# Mutating a minibinder against a Halobellus ArsR family regulator

The target is an ArsR family transcriptional regulator from Halobellus.

Target sequence: MSAPESDPNREDGREAPLPRSDALTLLASDSGAELLQAAGRPGTACELRDRSGIPLSTVYREAHKLVEAGLLEERVRVDAENGRHASVYERSVESLTVSITDEGVEVRPE

Starting binder: MIFTIPPREYLKEDAAKGKPSKHYKEGDEIVYELSVTIIDDKGNEKEYTRRTEDPKIYATMLKNLVKYILLVAFIIINN

Predicted starting complex, target first:
């Protein structure tokens, strides 16, 4: 009959059968648009905090979500003098194209 | 239905010229532009543009536009 468990492909974070709207959901959230704006120039999480006023722990979590959604890119900066690592975030998109049909929503970052 | 959203940032001195700038110094005055292009099913294109010097207002405008897009998507998919 059917599989004995839920369909993991629908629940693994890659996509539901509904449109891929992770990028839109993040930009509609409390911090997403602000972080995207703050990262229009490269910035560490601390720099993004200073630009946006968003608490640092929130910046870390939401910036990683934006990276996973393709709206930010993350590069690792190593301080050559002490070997410490810091992630630098920057907006990776020049535009978003959102296509809406009766089959769903497609979001294409450029 | 297609929405295209180019987020752009300009030095204030360059905003009237339409020349986006990728390098800003601290203390520079920035104009933020949100532009949305809507293309209907017949291929008709309409563009809406708003500018602000306040990065918080820009982020709010983007957030509100995205919420509107999500509402439109909900209506289309569920009708």
């Amino acid at each position: 009959m059917s599989a004995p468990e839920s369909d993991p492909n629908r629940e693994d974070g890659r996509e539901a059968p509904l449109p891929r709207s992770d990028a839109l959901t993040l930009l509609a959230s409390d911090s997403g648009a602000e972080l995207l704006q703050a990262a229009g120039r490269p910035g560490t999480a601390c720099e993004l905090r200073d630009r946006s006023g968003i608490p640092l722990s929130t910046v870390y979590r939401e910036a990683h979500k934006l990276v996973e959604a393709g709206l930010l890119e993350e590069r690792v900066r190593v301080d050559a003098e002490n070997g410490r690592h810091a992630s630098v975030y920057e907006r990776s998109v020049e535009s978003l194209t959102v296509s809406i049909t009766d089959e769903g929503v497609e979001v294409r970052p450029e | 239905m297609i929405f295209t959203i180019p987020p752009r940032e300009y030095l204030k001195e360059d905003a009237a010229k339409g020349k986006p700038s990728k390098h800003y110094k601290e203390g520079d005055e920035i104009v933020y532009e949100l532009s949305v292009t809507i293309i209907d099913d017949k291929g008709n294109e309409k563009e809406y543009t708003r500018r602000t010097e306040d990065p918080k207002i820009y982020a709010t405008m983007l957030k509100n536009l995205v919420k509107y897009i999500l509402l439109v998507a909900f209506i289309i998919i569920n009708n």

All structures here are predicted, and every binding outcome is computed from them rather than measured.

## p.Ala59Trp

With p.Ala59Trp, in the binder's second helix, predicted affinity falls below that of the starting design, which remains the reference. Alanine sits against target Ala33 and Glu34. Tryptophan trades Ala33 for Gln37, and binder Lys63 loses its contact with target Ala28 and its hydrogen bond to the Ser29 backbone. The large ring probably disturbs a close fit.

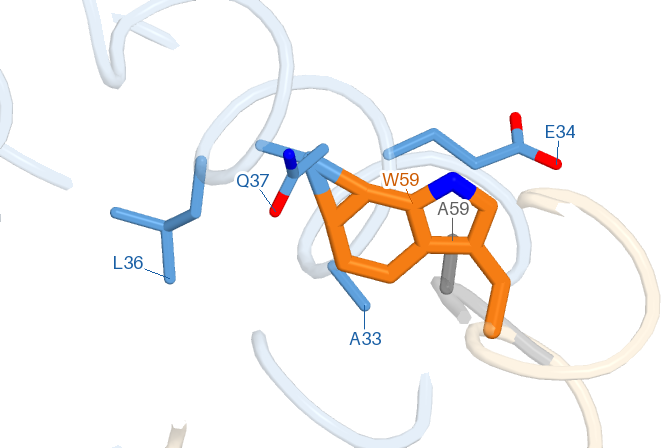
Binder p.Ala59Trp, old side chain gray and new orange, with target Ala33, Glu34, Leu36 and Gln37 in blue. The close-ups each come from a single predicted structure, whose polar contacts are dashed; a bond that most other predictions lack is treated as absent in the text.

## p.Lys63Leu

The p.Lys63Leu mutant is predicted to bind more weakly. From the second helix, lysine lies against target Ala28 and Ala33, hydrogen-bonds to the backbone of Ser29 and Asp30, and forms a salt bridge with Glu34. Leucine keeps only the Ala28 contact. New interactions elsewhere, including a salt bridge from binder Glu26 to target Arg51, apparently cannot replace those of lysine's charged tip.

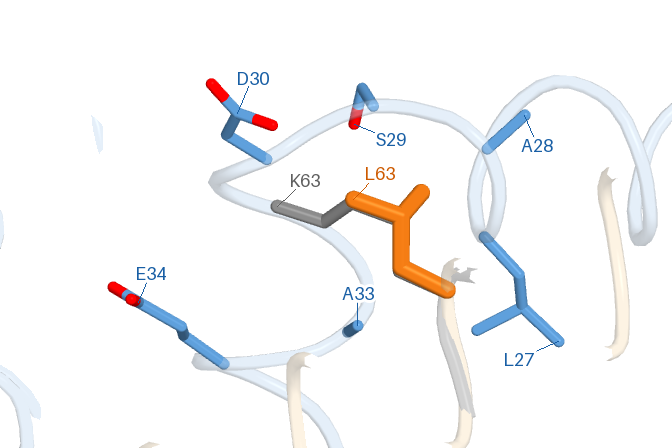
Binder p.Lys63Leu with target Ala28, Ser29, Asp30, Ala33 and Glu34.

## p.Glu9Lys

Predicted affinity falls with p.Glu9Lys, in the binder's first strand. Glutamate forms a salt bridge with target Arg91, whereas lysine puts a positive charge beside that arginine. Exchanging attraction for repulsion is the likely cause, although other contacts also disappear, including that of binder Tyr24 with target Arg41.

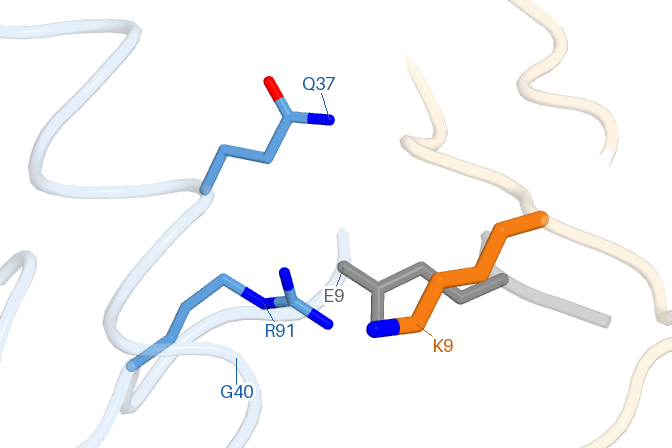
Binder p.Glu9Lys with target Gln37, Gly40 and Arg91.

## p.Ile76Thr

The mutation p.Ile76Thr leaves predicted affinity about the same and is not kept. Near the end of the binder's second helix, either side chain touches target Ile100 and Thr101, and in the mutant binder Val72 also meets Ile100. Threonine branches at the same carbon as isoleucine, which may preserve the fit despite its polarity.

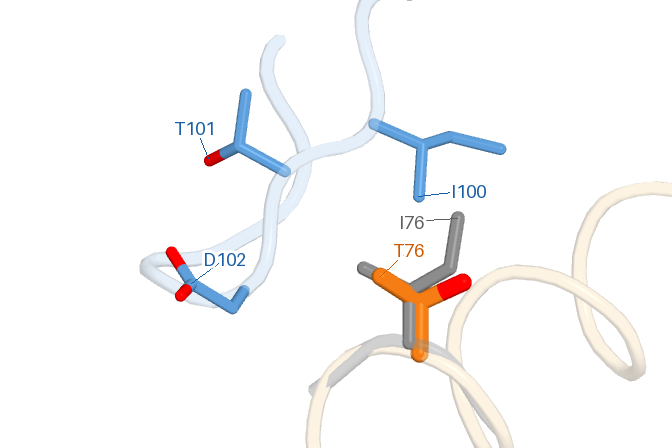
Binder p.Ile76Thr with target Ile100, Thr101 and Asp102.

## p.Ile77Leu

One position along, the p.Ile77Leu mutant is predicted to bind about as tightly as the reference, which stays in place. Leucine retains the contact with target loop residue Gly104 and adds Asp102, while binder Ile76 loses target Thr101. These similar side chains seem to redistribute contacts without a net benefit.

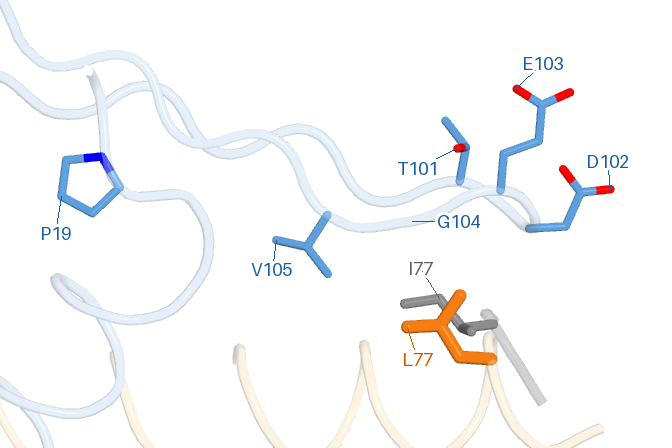
Binder p.Ile77Leu with target Pro19 and Thr101 through Val105.

## p.Ala59Gly

The binder carrying p.Ala59Gly is predicted to bind more weakly. Lacking the methyl group, it only grazes target Ala33 and Glu34 from this position, and binder Lys63 loses its contact with target Ala33 and its hydrogen bond to Ser29. Glycine also tends to destabilize helices. Taken with the tryptophan result, this suggests that the site suits a small side chain.

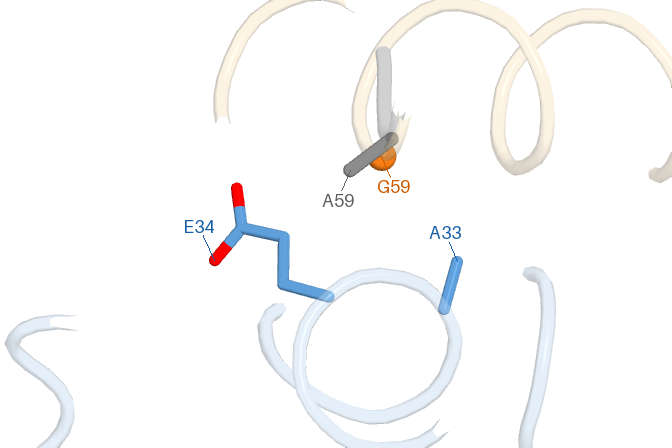
Binder p.Ala59Gly with target Ala33 and Glu34.

## p.Ser21Val

Predicted affinity rises with p.Ser21Val, and this mutant becomes the reference. The position lies in a binder loop, where neither serine nor valine makes a persistent contact with the target, so the contacts do not explain the gain. An effect on the loop's conformation is possible.

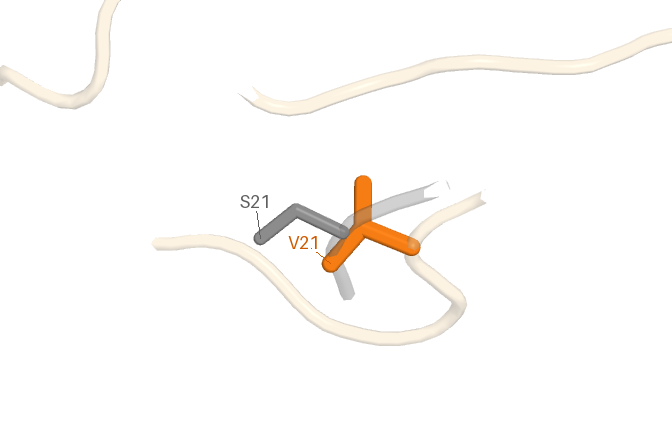
Binder p.Ser21Val, with no target residue near enough to draw.

## p.Ile2Thr

Adding p.Ile2Thr to the new reference lowers predicted affinity. In the binder's first strand, isoleucine and threonine alike make only glancing contact with target Thr97, Val98 and Ser99. The side chain becomes more polar, but no change in contacts accounts for the loss.

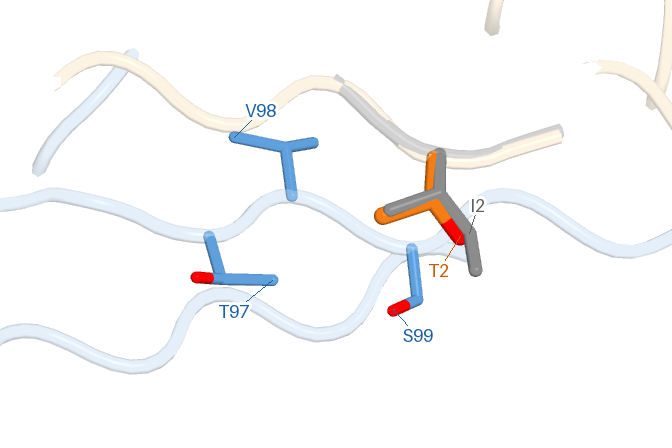
Binder p.Ile2Thr with target Thr97, Val98 and Ser99.

## p.Lys67Leu

The p.Lys67Leu mutant is predicted to bind more weakly. Both side chains reach from the binder's second helix to target Ala28, so the contacts leave the result unexplained. Lysine can offer its hydrocarbon stem to a partner while keeping its charge in water, an arrangement that may suit this position better than a wholly nonpolar group.

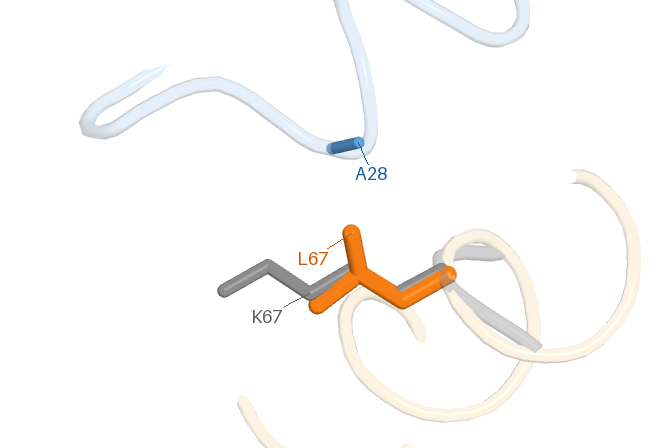
Binder p.Lys67Leu with target Ala28.

## p.Met1Ile

At the binder's amino terminus, p.Met1Ile makes predicted affinity fall sharply. Methionine and isoleucine both form a backbone hydrogen bond with the backbone of target Ile100, pairing strand with strand. A flexible side chain gives way to a branched one, but the retained contact offers no explanation for so large a loss.

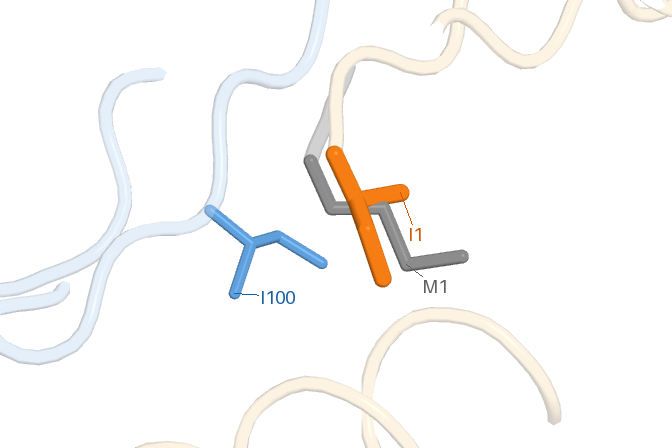
Binder p.Met1Ile with target Ile100.

## p.Tyr32Ile

Weaker binding is predicted for p.Tyr32Ile, in the binder's second strand. Either residue merely brushes target Gln37. The difference appears at binder Lys63, which loses its contact with target Ala28 and its hydrogen bond to the Ser29 backbone. Tyrosine may therefore act indirectly, helping to position the binder's helix.

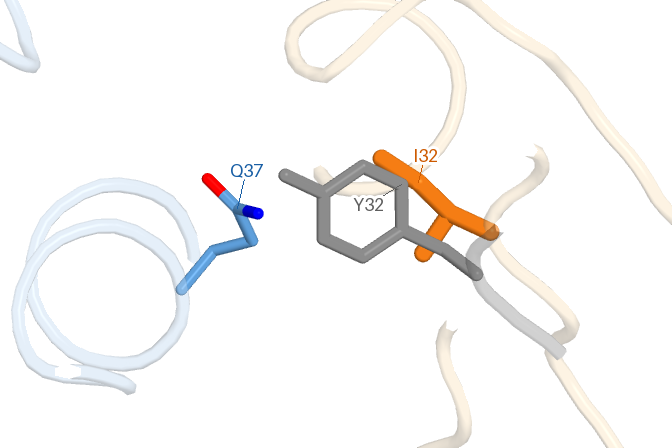
Binder p.Tyr32Ile with target Gln37.

## p.Pro6Phe

The p.Pro6Phe mutant is predicted to bind much more tightly and becomes the reference, retaining Val21. Proline, in the binder's first strand, hardly reaches target Glu94 and Ser95, whereas phenylalanine rests against Ser95. Its neighbors gain too: binder Ile5 settles against target Leu96, and the backbone of binder Pro7 hydrogen-bonds to target Arg91.

Proline restricts the backbone and often fits strands poorly. The gain could come from removing it, from adding the aromatic ring, or from both.

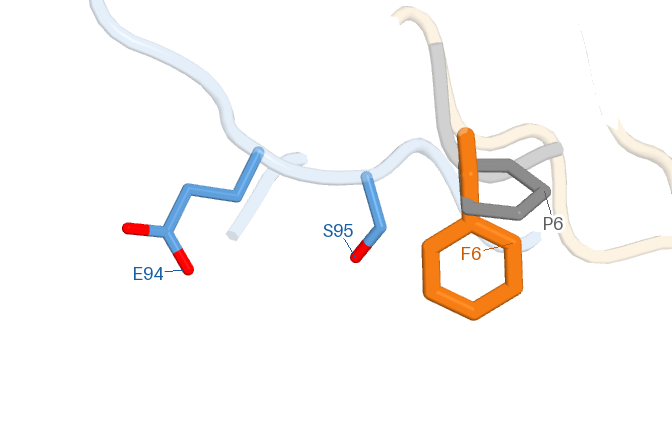
Binder p.Pro6Phe with target Glu94 and Ser95.

## p.Leu62Gln

Predicted affinity drops steeply with p.Leu62Gln. Leucine in the binder's second helix sits against target Ala33, which glutamine scarcely contacts, and the hydrogen bond from binder Pro7 to target Arg91 also disappears. A polar amide is probably a poor substitute for leucine against this nonpolar spot.

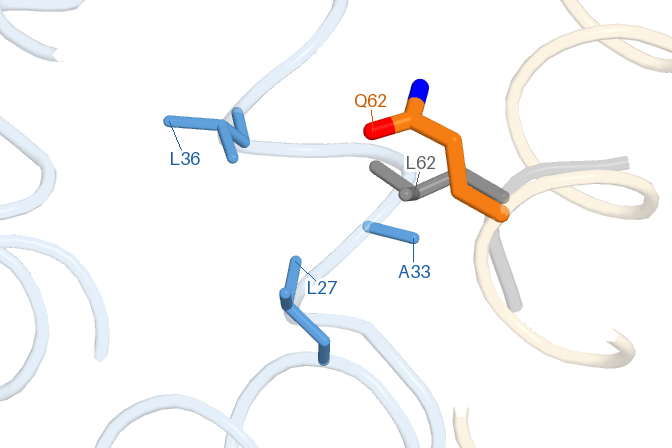
Binder p.Leu62Gln with target Leu27, Ala33 and Leu36.

## p.Ile2Ala

With p.Ile2Ala, predicted affinity is essentially unchanged, and the reference keeps isoleucine. In this reference binder Ile2 lies against target Ser99, while alanine only skims Val98 and Ser99. Bulk thus seems dispensable here. The earlier loss with threonine might reflect polarity, although that mutation was made on a different reference.

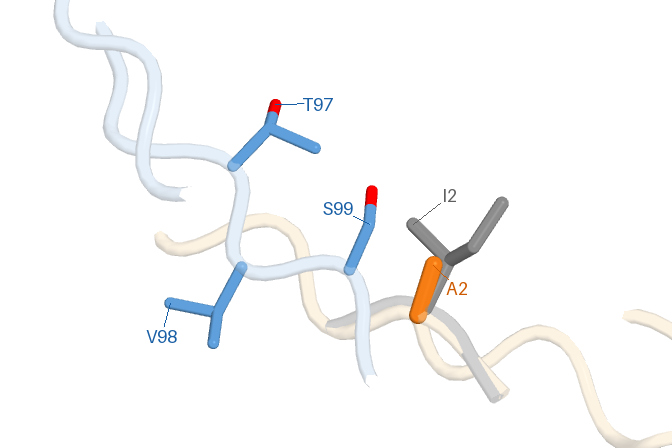
Binder p.Ile2Ala with target Thr97, Val98 and Ser99.

## p.Val66Tyr

The p.Val66Tyr mutant is predicted to bind far more weakly. Valine, in the binder's second helix, fits against target Leu24, Leu27 and Ala28. Tyrosine keeps these and reaches Leu96, and other gains include a salt bridge from binder Lys63 to target Asp30. However, binder Ile2, Pro55 and Leu62 lose target Ser99, Gln37 and Ala33, respectively. The larger ring plausibly forces the partners into a poorer overall fit.

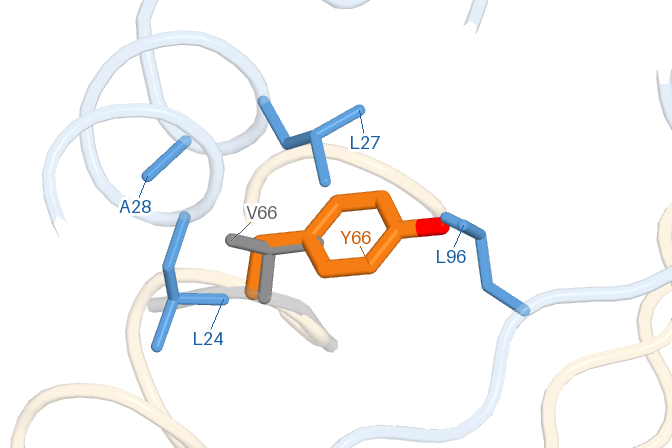
Binder p.Val66Tyr with target Leu24, Leu27, Ala28 and Leu96.

## p.His23Asn

Predicted affinity holds roughly steady with p.His23Asn, which is not carried forward. Histidine in this binder loop hydrogen-bonds to target Glu90, while asparagine makes no lasting target contact. That bond appears to contribute little, perhaps because water competes for the same groups.

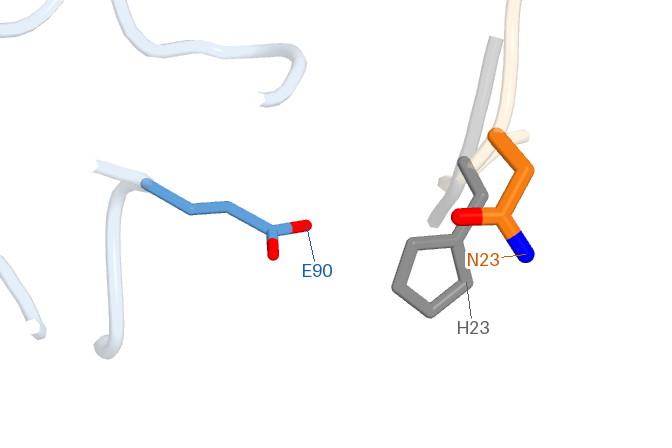
Binder p.His23Asn with target Glu90, the old binder overlaid on the new pose.

## What the predictions favor

The best design overall is p.Pro6Phe/p.Ser21Val. It is predicted to bind much more tightly than the starting binder, and its interface is modelled with confidence.

Final binder: MIFTIFPREYLKEDAAKGKPVKHYKEGDEIVYELSVTIIDDKGNEKEYTRRTEDPKIYATMLKNLVKYILLVAFIIINN

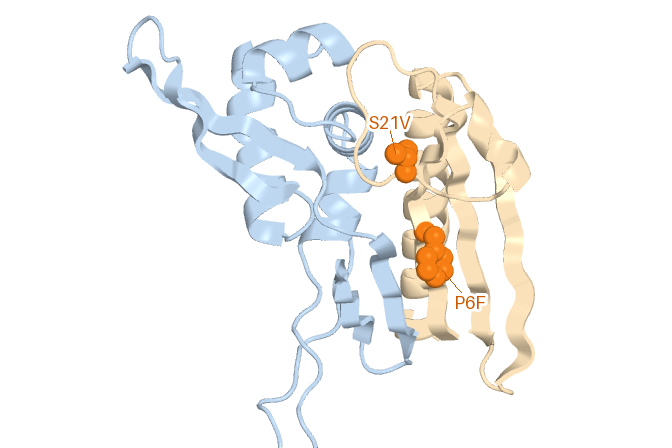
The final complex, with the target pale blue, the binder pale orange and the changed side chains, Phe6 and Val21, as orange spheres.

The predictions favor a binder strand paired through the backbones of Met1, Phe3 and Ile5 with target Ile100, Val98 and Leu96. Along it, they prefer methionine to isoleucine at position 1, phenylalanine to proline at 6, and a negative charge at 9 facing target Arg91.

On the binder helix, they favor small Ala59, nonpolar Leu62 and compact Val66 against the target's helical surface, with Lys63 supplying a positive charge to target Glu34 and hydrogen bonds to the nearby loop. Binder Val21, Tyr32 and Lys67 are also preferred, for less evident reasons, while positions 2, 23, 76 and 77 each tolerate a substitution.

The changes to avoid, according to these predictions, are large rings at binder positions 59 and 66, glycine at 59, a polar amide at 62, threonine at 2, leucine in place of Lys63 or Lys67, and a positive charge beside target Arg91.